# Fitting a minibinder to acylphosphatase

The site on this acylphosphatase, from Gammaproteobacteria, poses a problem of mixed chemistry. Its helices and neighbouring strands place nonpolar side chains among glutamates and lysines. Covering nonpolar surface is generally favourable, but stripping water from a charge is costly unless a partner compensates.

Target sequence: MSAACFKAWVYGRVQGVGFRYSTRAEARALDVLGYARNLEDGSVEVLAWGEAEKVEALIAWLKAGGPRSARVDSVRVEPHQPSSPPRGFTTG

Starting binder: DAVRLLVEARVGEGRYKIRLFRFSDGRYYVVLLEVRDGRPYFVFVYPARSEREARRVLEAIRRLLQ

Every structure, gain, loss and neutral result here is a computational estimate, not a measurement. Each variant carries substitutions in the binder and is compared with the template, the best design so far.

## R10E and R19K

Binder Arg10 has no steady target contact, while Arg19 forms a salt bridge with target Glu56. The pair gives a large predicted gain and enters the template.

Lys19 keeps the bridge, and Glu10 stays off the interface. Elsewhere, binder Arg27 now pairs with target Glu26, binder Lys17 loses its bridge to Glu56, and the packing shifts. Neither substitution can be credited alone.

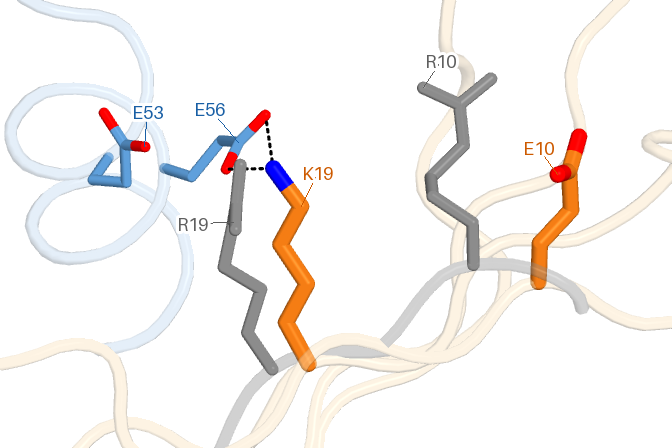
R19K and R10E with target Glu53 and Glu56; old side chains are gray, new ones orange and target residues blue. Throughout, dashed lines are the polar contacts of just the one model drawn; the text follows the consensus of the predictions, so the two can differ.

## R27K

Arg27, on the binder's third strand, pairs with target Glu26. With lysine, the modelled interaction is essentially unchanged, and the template stays. Lys27 makes no steady contact, suggesting that this bridge is dispensable.

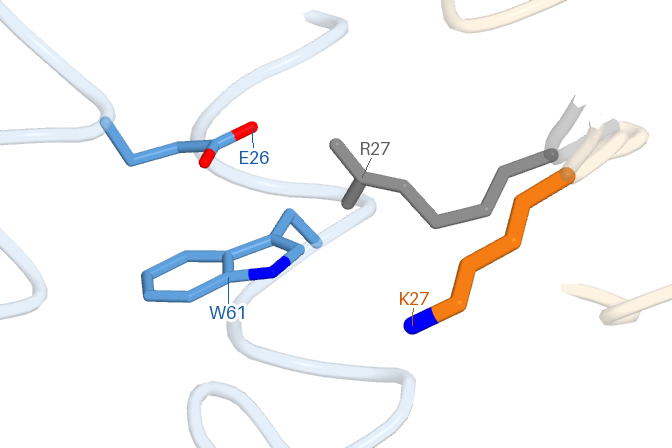
R27K with target Glu26 and Trp61.

## Y29D

Binder Tyr29 lies against Ala60, Trp61 and Ala64 on a target helix. Aspartate brings a large predicted loss and is dropped. The variant cannot be placed reliably, so its contacts are unknown, but a short, charged group probably suits this nonpolar patch poorly.

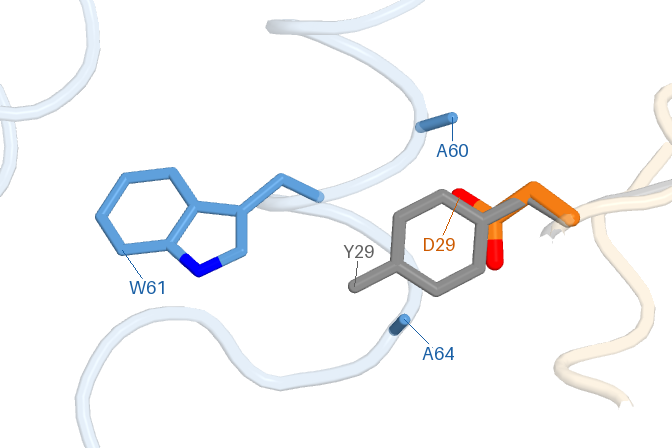
Y29D, overlaid on the template's pose, with target Ala60, Trp61 and Ala64.

## F42I

From the binder's fourth strand, Phe42 reaches target Phe6, Glu56, Ile59, Lys63 and Val77. The modelled interaction gets much weaker with isoleucine, so phenylalanine stays.

Ile42 misses Glu56 and Val77, and binder Pro40 loses touch with Phe6. The smaller, branched side chain apparently cannot fill the space between the target's helix and strands.

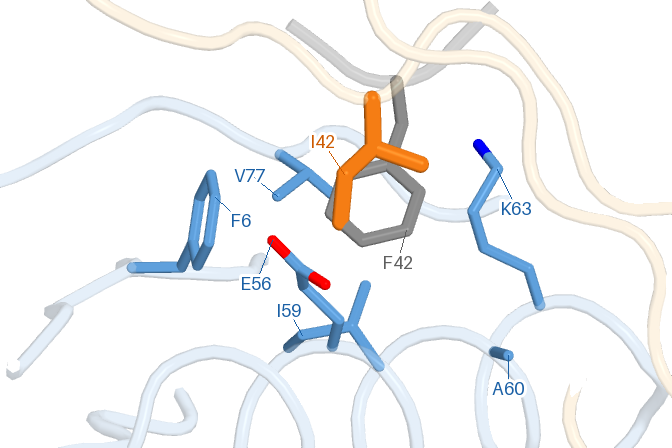
F42I among target Phe6, Glu56, Ile59, Lys63 and Val77.

## V3E

Val3, on the binder's first strand, touches target Leu30, Lys54 and Ala57. A large predicted loss follows, and valine is retained.

Glu3 keeps only Leu30 of these and sits near target Glu26, whose bridge to binder Arg27 disappears. Charge repulsion and lost packing are both likely contributors.

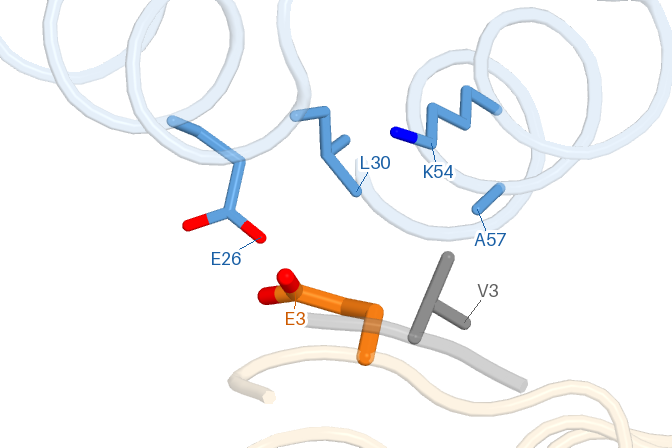
V3E with target Glu26, Leu30, Lys54 and Ala57.

## R39D and F42I

Binder Arg39 rests on target Pro79, while Phe42 spans the patch around target Phe6. Changing both makes the modelled interaction much weaker, and neither is kept.

Asp39 still meets Pro79, but Ile42 again misses target Glu56 and Val77. F42I alone could explain the loss, leaving the effect of R39D unresolved.

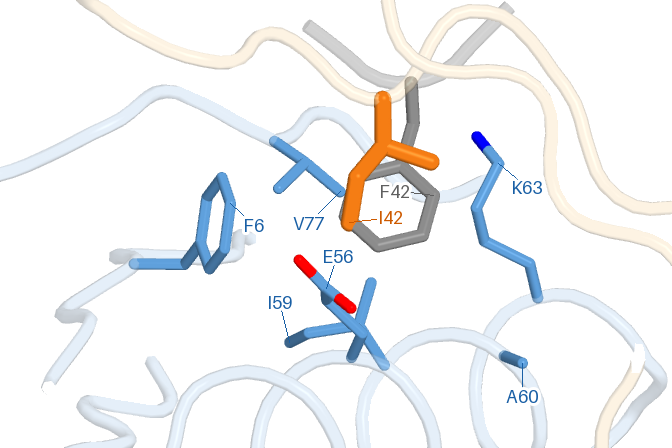
F42I in the double variant, with target Phe6, Glu56, Ile59 and Val77.

## Y29W

Tryptophan replaces binder Tyr29, which covers target Ala60, Trp61 and Ala64. The predicted loss is large, so tyrosine remains.

Trp29 touches the same residues, yet binder Val3, Phe23 and Arg27 lose target Lys54, Leu30 and Glu26, respectively. The larger ring may push the surrounding sheet out of position.

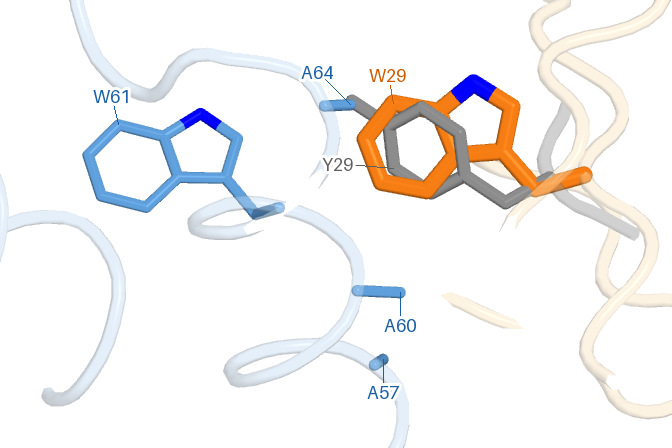
Y29W against target Ala57, Ala60, Trp61 and Ala64.

## L5K

Leu5, on the binder's first strand, leans on target Glu53. Lysine makes no appreciable predicted difference and is not adopted. It keeps the contact and adds a salt bridge, whose attraction may only offset the cost of desolvating the charges.

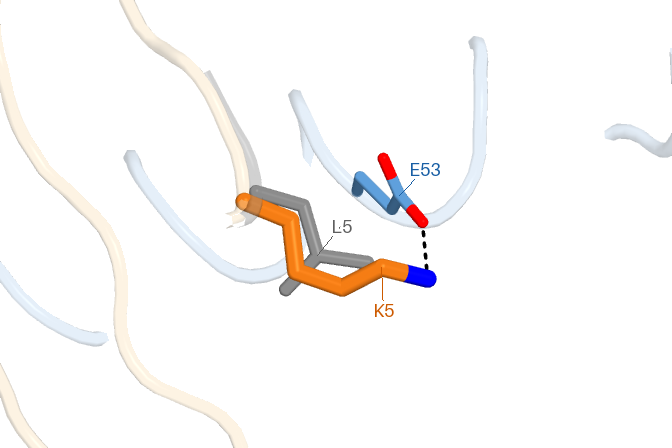
L5K beside target Glu53.

## A2I

Ala2, in a binder loop, touches target Ala29. The prediction for isoleucine is neutral, leaving the template unchanged. Ile2 also reaches target Leu30, but binder Phe23 loses that contact, so the changes may cancel.

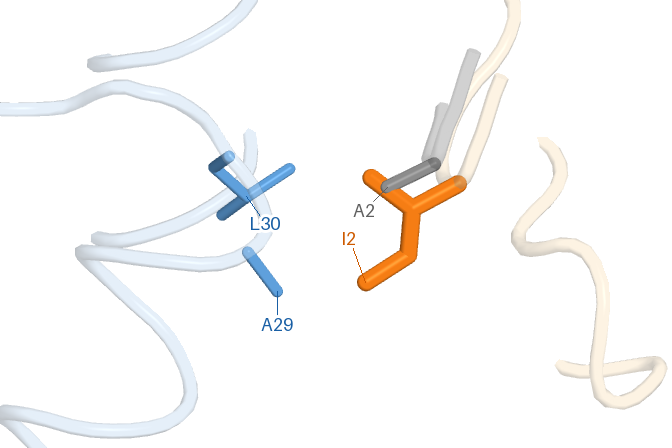
A2I with target Ala29 and Leu30.

## R39L

Arg39, on the binder's fourth strand, contacts target Pro79. The modelled interaction gets stronger with leucine, which joins the template.

Leu39 has the same partner, so the contacts alone do not explain the gain. Plausibly, a nonpolar side chain covers the proline ring at a lower desolvation cost.

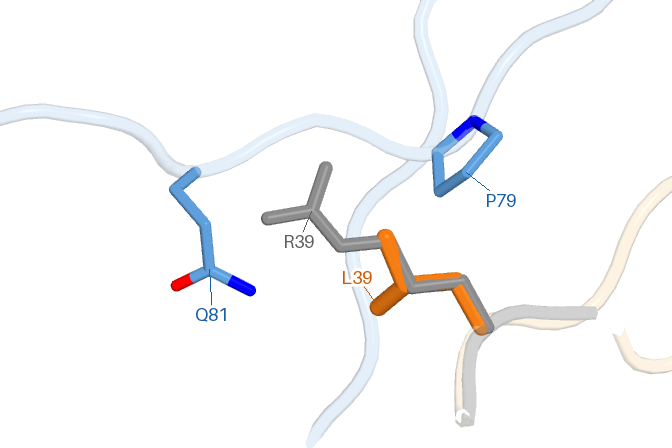
R39L with target Pro79 and Gln81.

## F21Y, L39E and Y41R

Binder Phe21 lies across target Glu53, Glu56 and Ala57, while binder Leu39 and Tyr41 share target Pro79. The combination causes a large predicted loss and is discarded.

Tyr21 gains a hydrogen bond to Glu56 but leaves Ala57, and Glu39 and Arg41 only graze Pro79. Lost packing probably outweighs the new bond, though each substitution's share is unknown.

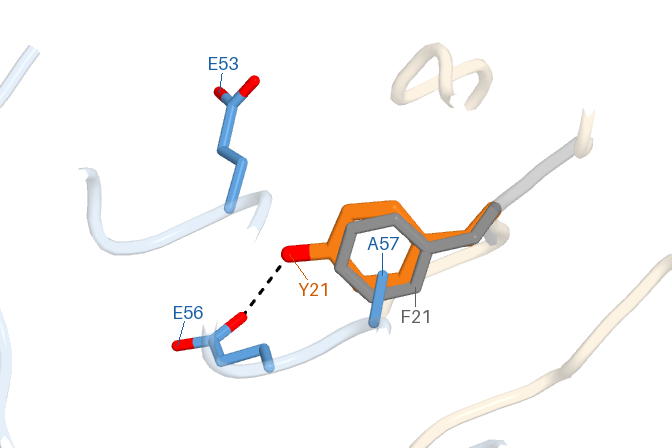
F21Y with target Glu53, Glu56 and Ala57.

## E8D, F21L and F42I

Binder Glu8 has no steady partner, Phe21 covers target Glu53, Glu56 and Ala57, and Phe42 fills the patch around target Phe6. The modelled interaction becomes much weaker, and the template stands.

Asp8 remains unengaged, Leu21 loses Glu53, and Ile42 again misses target Glu56 and Val77. Because F42I alone gives a large predicted loss, this says little about its companions.

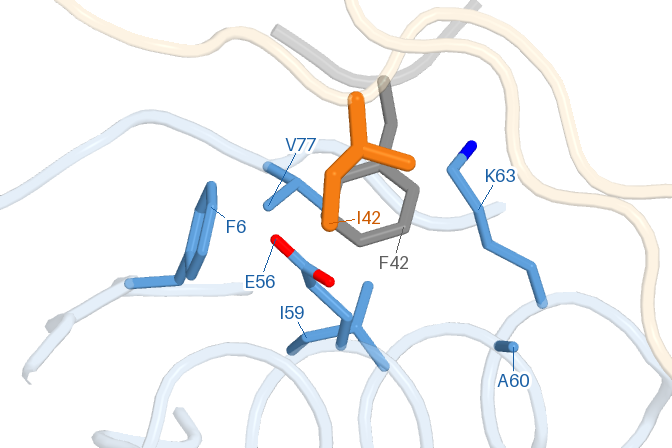
F42I in the triple variant, with target Phe6, Glu56, Ile59 and Val77.

## Y41R

Binder Tyr41 sits against target Pro79. Arginine alone produces a predicted loss and is not kept. Arg41 finds no steady contact, suggesting that the ring-on-ring packing of tyrosine and proline is useful.

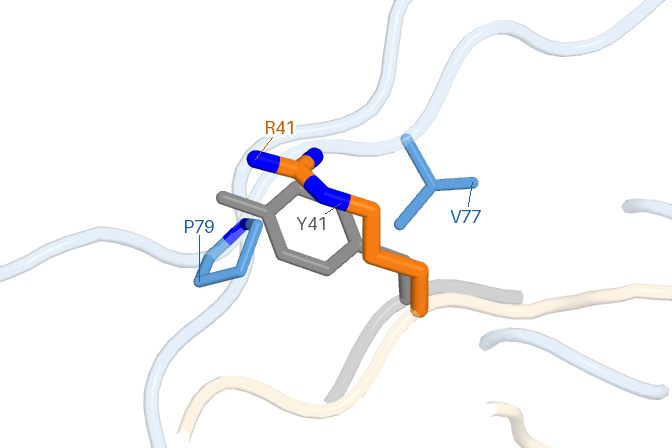
Y41R with target Val77 and Pro79.

## D1S, E13R and L64R

Binder Asp1 brushes target Lys54, while binder Glu13, in a loop, and Leu64, in the helix, lack steady target contacts. The modelled interaction stays about level, and the template is retained. None of the new residues engages the target, consistent with peripheral roles.

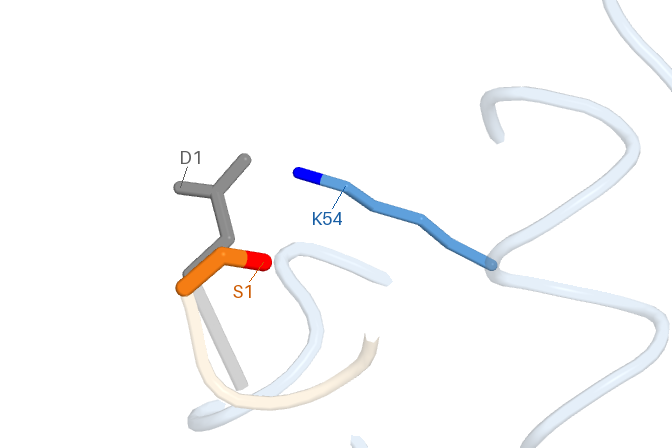
D1S with target Lys54.

## R27K, L33Y and V45D

Binder Arg27 pairs with target Glu26, Leu33 skims target Glu56, and Val45 rests on target Ala60 and Lys63. The result is a large predicted loss, and all three are dropped.

No reliable bound arrangement emerges. R27K alone is neutral, so suspicion falls on the charge of Asp45, the bulk of Tyr33, or both.

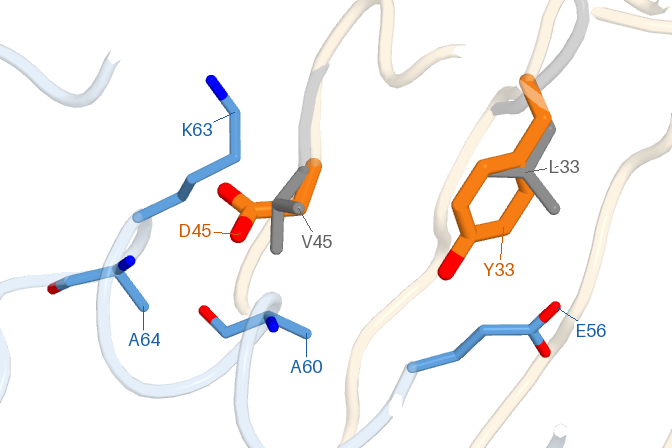
V45D and L33Y, overlaid on the template's pose, with target Glu56, Ala60, Lys63 and Ala64.

## F21L, F23L and V35I

On the binder's second strand, Phe21 touches target Glu53, Glu56 and Ala57, and Phe23 touches target Leu30 and Ala57. Binder Val35 has no steady partner. Together the substitutions yield a predicted gain and form the new template.

Both leucines keep those partners, and Ile35 stays off the interface. Binder Lys19 adds a bridge to Glu53, binder Ala2 gains Leu30, and binder Val3 trades Leu30 and Ala57 for Glu53. Binder Tyr29 leaves target Ala64. Smaller side chains may let the sheet settle differently, but no single substitution is isolated.

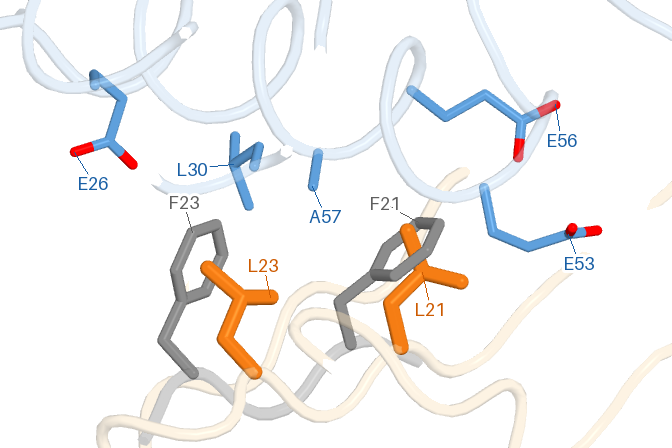
F21L and F23L with target Leu30, Glu53, Glu56 and Ala57.

## What the target wants

The best design carries R10E, R19K, F21L, F23L, V35I and R39L. It shows a large predicted gain over the start, with a confidently modelled interface.

Final binder: DAVRLLVEAEVGEGRYKIKLLRLSDGRYYVVLLEIRDGLPYFVFVYPARSEREARRVLEAIRRLLQ

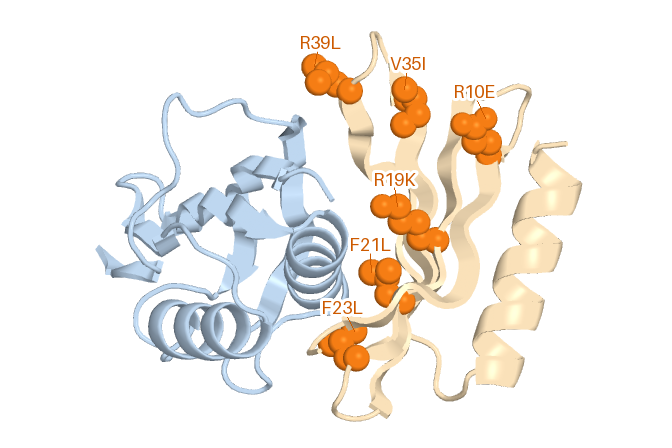
The final complex, with the target pale blue, the binder pale orange and side chains that differ from the start as orange spheres.

The predictions favor a binder sheet with well-fitted nonpolar side chains. Binder Phe42 reaches from target Phe6 and Val77 to the helix, while binder Tyr29 covers target Ala60 and Trp61. Shape appears to matter at both, since isoleucine at 42 and tryptophan at 29 bring large predicted losses.

Around target Pro79, the predictions prefer binder Leu39 and Tyr41 to arginine. Leucines at binder positions 21 and 23, and Lys19 facing the target's glutamates, are favored as parts of combinations. Salt bridges from binder positions 5 and 27 appear optional.

Acidic side chains are best avoided at binder positions 3 and 29, and possibly 45. There, the predictions favor keeping valine, tyrosine and valine against the target's helices.